Mutations in a minibinder against a bacterial NADPH-dependent FMN reductase-like domain-containing protein

Target sequence: MQILAISGSLRAKSSNTAVLQAASILAPKEIEIILYSGLANLPHFNPDLDCEPLPDAVISLRQQIKSSDAIMISSPEYAHGVPGSCKNALDWLVSSTEFPGKLVALINTNPRATIALSSLREILVTMSAQIVEPANLTLNLAGRGLNTEGIVADEELSKSLGKAIRRLGEA

Starting binder, 82 residues: GRRRRRRRRRRKRRRKNNIALRGSAKRLRGLAAEIDGELSEELRALAAELEAALEKDPDDEEAEEFKAQIQSLIRQFYKDVH

Predicted starting complex, target first:
């Protein structure tokens, strides 16, 4: 089983990226978690460009969506919204025939960041993704300075994250 | 063996295609509900055709034909409406 993990942050030391890297380490043998690394390289979505030939970065995004069995998204909240780069990736999927029906788990790293999460849920619903509620997870990582290894080493965080991974794999 | 593994891969791909096509039918109806007129009718008509085909478990070739039509019509939606 292959899970595509998408961090909505471009920051090198984002907790959203760190939690997905930790998920990749914690995944059982039968689950492969692959981090999407192309977010910064996507051109701005423009419906005029949504035709053949597609930009190379868009082809790569759509191919990784097609190859995945499920998606795991961890995104920060910028100005009460989904970060522009993250929303831009979702915009490029509006005409995808591989995104509808895809299983999605939402990982939230800040319990106070609820407005962007609500918006992200609506975006996924209107794009016909299948949000796997038992696999959704909120972790309080804000201000703790934890990196990937710190998350893996923390007994409670790694236990919660491992459970979310298994629940997504079972859906 | 090899023949049995090929059958399993084909069935898995067909199941994945059907799940995506059901999602696409829902997507088409959602877009149709945002507008009035001929494009709205075309979106609903494709959704209905797709739903009917899904009851008959479309093969890989039928699925690819639907995917092309779905993509084309949604692209038209975003050019004509937005």
């Amino acid at each position: 089983m292959q899970i595509l993990a998408i961090s909505g942050s471009l920051r090198a030391k984002s907790s959203n990226t760190a939690v997905l890297q930790a998920a990749s380490i914690l995944a059982p043998k039968e689950i492969e978690i692959i981090l999407y690394s192309g977010l910064a390289n996507l051109p701005h979505f423009n419906p005029d460009l949504d035709c053949e030939p597609l930009p190379d970065a868009v082809i790569s995004l759509r191919q990784q969506i097609k190859s995945s069995d499920a998606i795991m998204i961890s995104s920060p909240e910028y100005a009460h919204g989904v970060p522009g780069s993250c929303k831009n990736a979702l915009d490029w999927l509006v005409s995808s025939t591989e995104f509808p029906g895809k299983l999605v788990a939402l990982i939230n790293t800040n319990p106070r960041a609820t407005i962007a999460l609500s918006s992200l849920r609506e975006i996924l619903v209107t794009m016909s993704a299948q949000i796997v509620e038992p696999a959704n997870l909120t972790l309080n990582l804000a201000g703790r300075g934890l990196n990937t290894e710190g998350i893996v080493a923390d007994e409670e965080l790694s236990k919660s994250l491992g459970k979310a991974i298994r629940r997504l794999g079972e859906a | 063996g090899r023949r049995r593994r090929r059958r399993r891969r084909r069935r898995k791909r067909r199941r994945k295609n059907n799940i995506a096509l059901r999602g696409s039918a829902k997507r088409l109806r959602g877009l149709a509900a945002e507008i009035d007129g001929e494009l709205s009718e075309e979106l609903r008509a494709l959704a209905a055709e797709l739903e009917a085909a899904l009851e008959k478990d479309p093969d890989d070739e039928e699925a690819e034909e639907f995917k092309a039509q779905i993509q084309s019509l949604i692209r038209q939606f975003y050019k004509d409406v937005h």

The site spanned loops and helices of the target. Binder helix 1 lay against target Val94, Gly101 and Thr126 to Ser128, while helix 3 met target Pro47, the acidic Asp50 and Glu52, and the stretch from Val94 to Glu98. Every structure and binding outcome here came from computation, with nothing measured. The template is the best design at each step, and residues are the binder's unless assigned to the target.

Step 1. Lys79Arg changed a helix 3 lysine that rested on target Pro47. The predicted effect was neutral for binding. Arginine kept that contact and added hydrogen bonds to the backbone of target Pro47 and Asp50, which perhaps only replaced bonds to water. The template kept lysine.

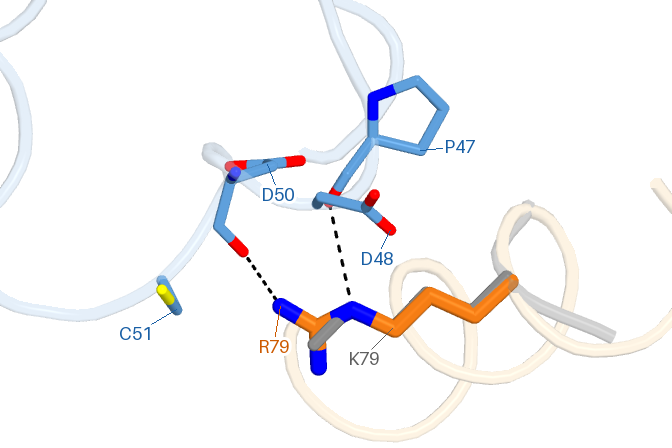
Lys79Arg near target Pro47 and Asp50, with the old side chain gray, the new one orange and target residues blue. The close-ups each come from a single predicted structure, whose polar contacts are dashed; the text counts only contacts that most of the models share.

Step 2. Tyr78Glu replaced a helix 3 ring that lay against target Pro47 and Val94. With this mutation, modelled association seemed to deteriorate sharply, and it was dropped. The binder could not be placed reliably. A short, charged side chain probably made a poor cover for these nonpolar residues.

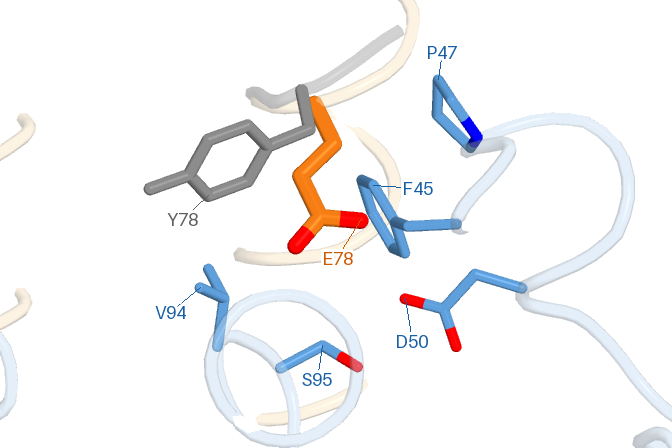
Tyr78Glu beside target Phe45, Pro47 and Val94.

Step 3. Arg27Tyr altered a helix 1 residue that hydrogen-bonded to the backbone of target Val94 and Thr126, touched target Met127 and made a backbone hydrogen bond to target Ser128. Following the mutation, the complex showed improved predicted binding, and this design became the template. Tyrosine kept the bonds to target Val94 and Ser128 and packed against target Val94, Thr126 and Met127. Its ring likely covered this partly nonpolar patch better while preserving hydrogen bonding.

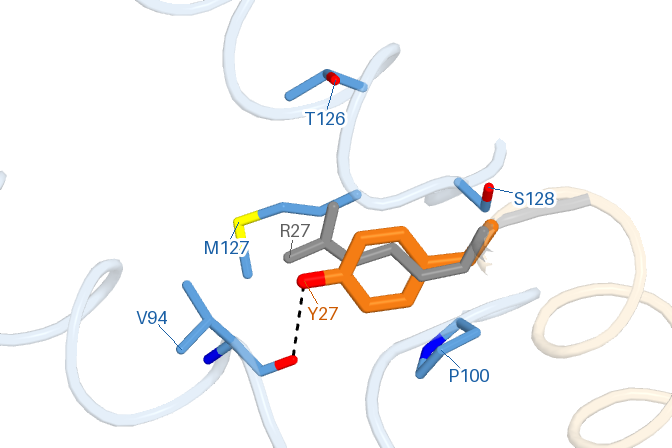
Arg27Tyr among target Val94, Thr126, Met127 and Ser128.

Step 4. Ser24Glu/Lys67His/Tyr78Phe involved both interface helices. Ser24 had grazed target Thr97 and Pro100, Lys67 had touched target Thr97 and formed a salt bridge with target Glu98, and Tyr78 had covered target Val94. The computed outcome for target engagement was a large loss, and the set was discarded. No dependable pose emerged. A new acid near target Glu98, a lost salt bridge or the missing tyrosine hydroxyl could each have contributed.

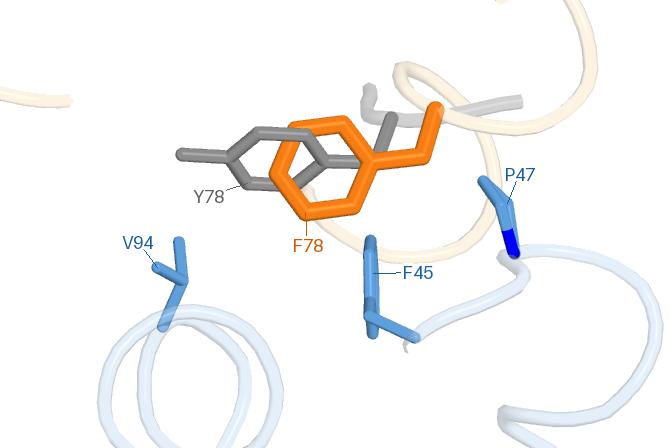
Tyr78Phe beside target Phe45, Pro47 and Val94.

Step 5. Ile19Val shortened a helix 1 side chain lying on target Gly101. Judged against the template, it conferred essentially no change in predicted binding. Valine reached the same glycine, suggesting that the extra carbon mattered little. Isoleucine stayed.

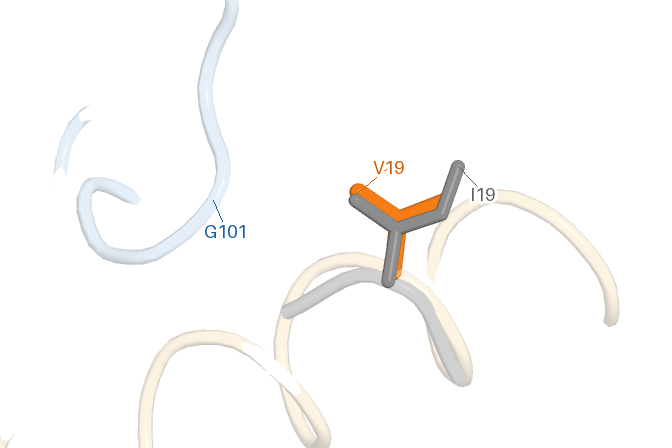
Ile19Val next to target Gly101.

Step 6. In Leu43Met/Lys79Arg/Asp80Leu, only Lys79 had a steady partner, target Pro47. The set left the design a weaker predicted binder and was dropped. Arg79 repeated its bonds from step 1, while Met43 in helix 2 and Leu80 in helix 3 made no lasting target contact. Since Lys79Arg alone had been neutral, suspicion fell on the other two, though the contacts offered no explanation.

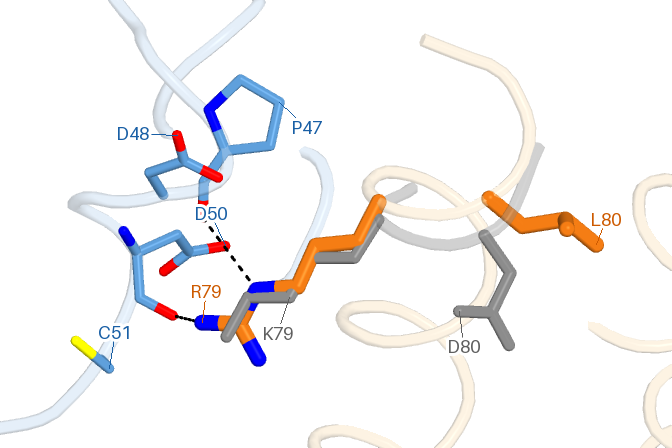
Lys79Arg/Asp80Leu with target Pro47, Asp48 and Asp50.

Step 7. Gly23Ala added a methyl group where helix 1 only brushed target Pro100, Gly101 and Ser128. The predicted effect was favorable for binding, and alanine entered the template. It sat against target Pro100 and made a backbone hydrogen bond to target Ser128. Tyr27 also reached that proline, although Ile19 left target Gly101. The methyl probably filled a small gap, and may have steadied the helix.

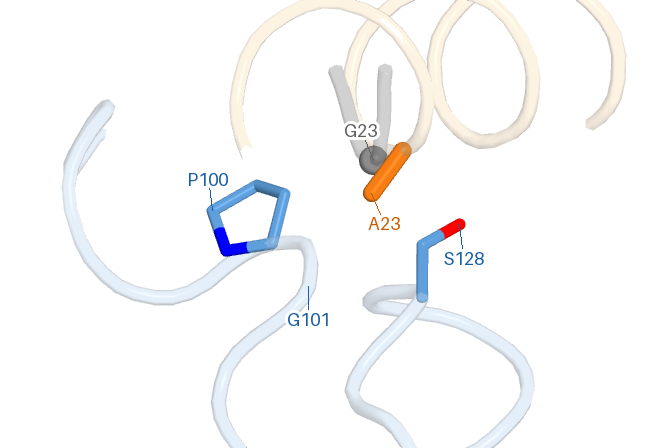
Gly23Ala facing target Pro100, Gly101 and Ser128.

Step 8. Ile74Val trimmed a helix 3 side chain in contact with target Ser95. With this mutation, modelled association seemed to hold, and the template was unchanged. Valine still met the serine, while Tyr27 slipped off target Pro100. Either branched side chain apparently sufficed.

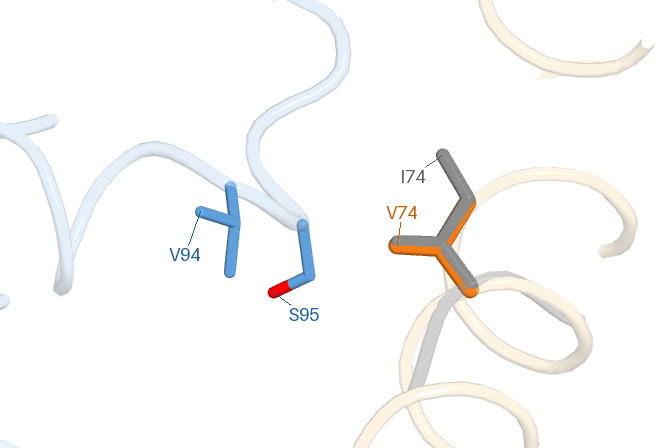
Ile74Val near target Val94 and Ser95.

Step 9. Ala23Gly/Ala48Asp/Glu64Gln changed the alanine that engaged target Pro100 and Ser128, plus residues in helices 2 and 3 without steady target contacts. Following these mutations, the complex showed impaired predicted binding, and none was kept. Gly23 lost the packing and hydrogen bond, Tyr27 left target Pro100, and Ile19 returned to target Gly101. This mirrored step 7 and pointed to the glycine, though effects of the other two, still out of contact, could not be excluded.

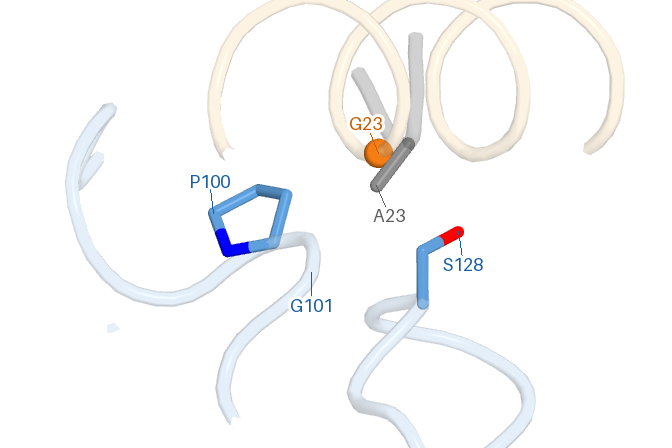
Ala23Gly facing target Pro100, Gly101 and Ser128.

Step 10. Ala20Glu/Glu41Asp/Ile74Val placed one mutation in each helix. Ala20 had skimmed target Thr97 and Pro100, Glu41 had no stable target partner, and Ile74 had touched target Ser95. The computed outcome for engagement was no appreciable change, so the template stood. Glu20 packed against target Glu98 and Val74 kept the serine contact, but Tyr27 lost target Pro100 and Lys67 lost its salt bridge to target Glu98. Gains and losses may have cancelled.

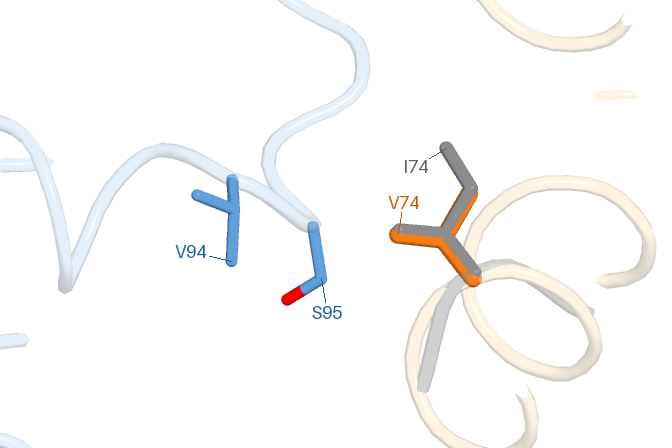
Ile74Val beside target Val94 and Ser95.

Step 11. Ala20Glu/Glu51Asp/His82Ser changed the same lightly engaged alanine, along with Glu51 in helix 2 and the terminal His82, neither in steady contact with the target. Judged against the template, the set conferred improved predicted binding, and all three were carried forward. Glu20 lay against target Glu98, Ser82 grazed target Pro47, Asp51 found no partner, and Ile19 regained target Gly101. Broader helix 1 packing may have helped despite the neighboring acids, but no mutation was tested alone, and Glu20 had also been part of a neutral set.

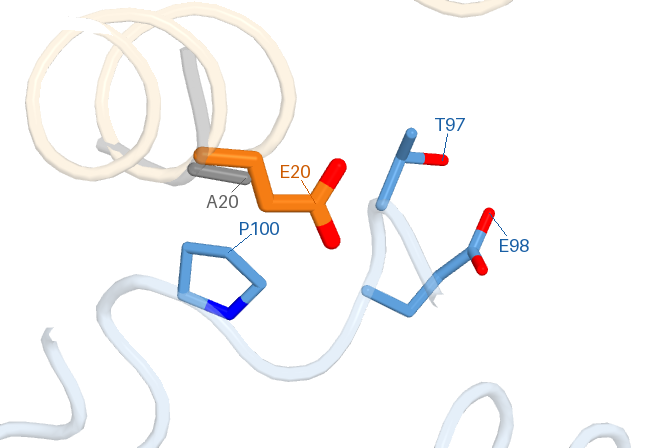
Ala20Glu near target Thr97, Glu98 and Pro100.

Step 12. Tyr27Leu replaced the residue that covered target Val94, Pro100, Thr126 and Met127 and hydrogen-bonded to the valine's backbone. It left the design a much weaker predicted binder, so tyrosine stayed. Leucine touched only target Met127 and Ser128, keeping the backbone hydrogen bond to the latter, and Glu20 lost target Glu98. Hydrophobicity alone apparently could not replace tyrosine's reach, flat ring and hydroxyl.

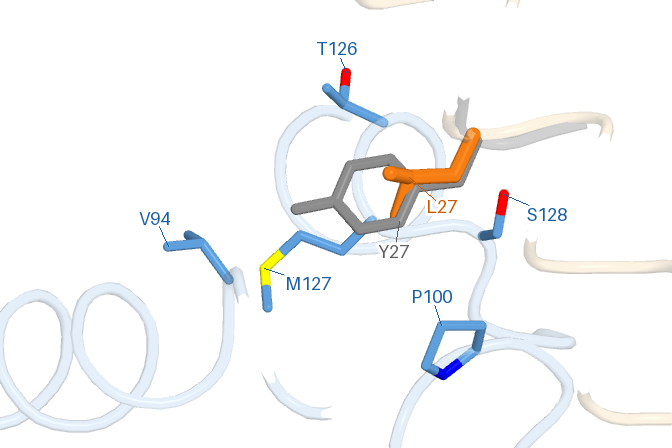
Tyr27Leu among target Val94, Pro100, Thr126, Met127 and Ser128.

Step 13. Lys79Arg was applied to the current template, where lysine still rested on target Pro47. The predicted effect was neutral for binding, and lysine remained. Arginine touched the proline without the hydrogen bonds of step 1. Matching outcomes with and without those bonds suggested that they were worth little.

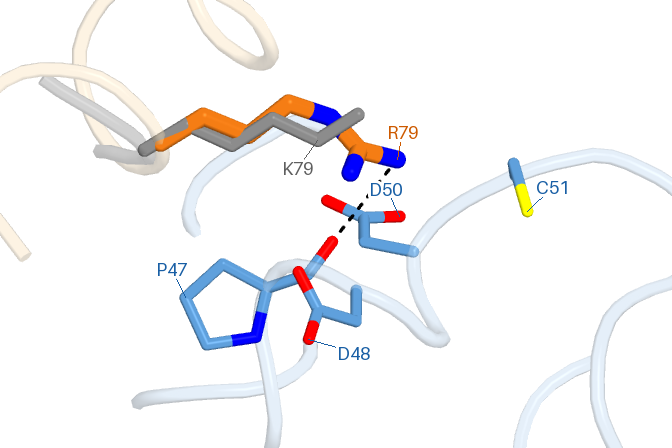
Lys79Arg with target Pro47, Asp48, Asp50 and Cys51.

Step 14. Gln71Thr/Ile74Val/Lys79Arg ran along helix 3. Gln71 had brushed target Arg62, Ser95 and Thr97, while Ile74 and Lys79 had met target Ser95 and Pro47, respectively. With this set, modelled association seemed to hold, and it was not adopted. Thr71 hydrogen-bonded to the backbone of target Ser95 and Val74 kept its contact, but Arg79 only grazed the target and Tyr27 lost target Pro100. These shifts were probably small or offsetting.

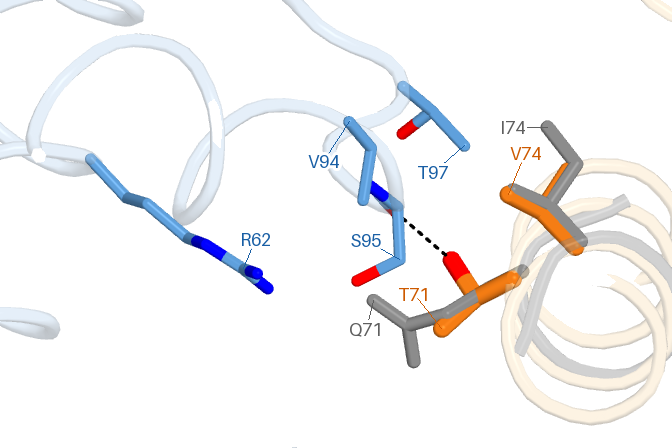
Gln71Thr/Ile74Val near target Arg62, Val94, Ser95 and Thr97.

Step 15. Lys16Ser shortened a helix 1 lysine that hydrogen-bonded to the backbone of target Lys66 while lying near the like charge of target Lys102. Following the mutation, the complex showed impaired predicted binding, and lysine was retained. Serine made no lasting contact. The long side chain's hydrogen bond seemingly outweighed any repulsion.

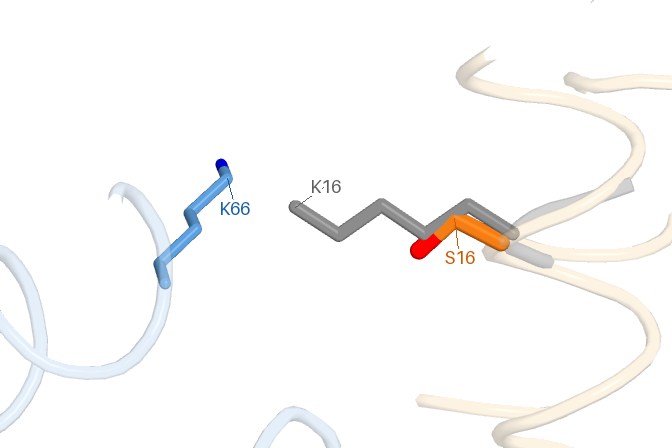
Lys16Ser opposite target Lys66.

Step 16. Gln71Thr alone replaced the glutamine that skimmed target Arg62, Ser95 and Thr97. The computed outcome for engagement was no real change, and glutamine stayed. Threonine again bonded to the backbone of target Ser95, perhaps gaining only what it cost to displace water.

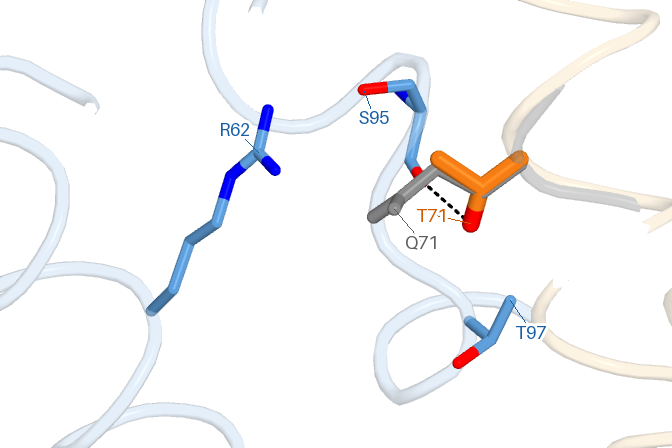
Gln71Thr near target Arg62, Ser95 and Thr97.

The best design came from step 11 and carried Ala20Glu/Gly23Ala/Arg27Tyr/Glu51Asp/His82Ser. It was predicted to bind far better than the starting binder, with a confidently modelled interface.

Final binder: GRRRRRRRRRRKRRRKNNIELRASAKYLRGLAAEIDGELSEELRALAAELDAALEKDPDDEEAEEFKAQIQSLIRQFYKDVS

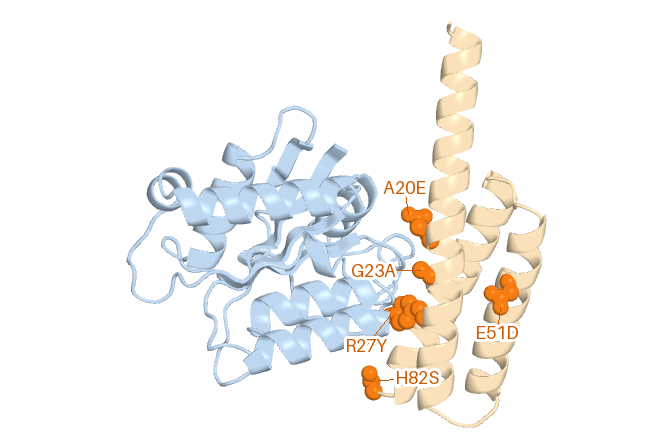
The whole final complex, with the target pale blue, the binder pale orange and side chains that differ from the start as orange spheres.

On helix 1, the predictions favored tyrosine at position 27, covering target Val94, Pro100, Thr126 and Met127 while hydrogen-bonding to the backbone. They also favored alanine at 23 against target Pro100, and a lysine at 16 long enough to reach the backbone of target Lys66. Glu20, Asp51 and Ser82 were supported only as a group.

On helix 3, they favored keeping Tyr78 over target Val94. Lys67 and Ile70 lay on target Thr97, and Arg75 formed a salt bridge with target Asp50, though their individual contributions were untested. Isoleucine or valine served at 19 and 74, and extra hydrogen bonds from 71 or 79 brought no predicted gain. The choices to avoid, by these predictions, were leucine at 27 and glutamate at 78 above all, followed by arginine at 27, glycine at 23 and serine at 16.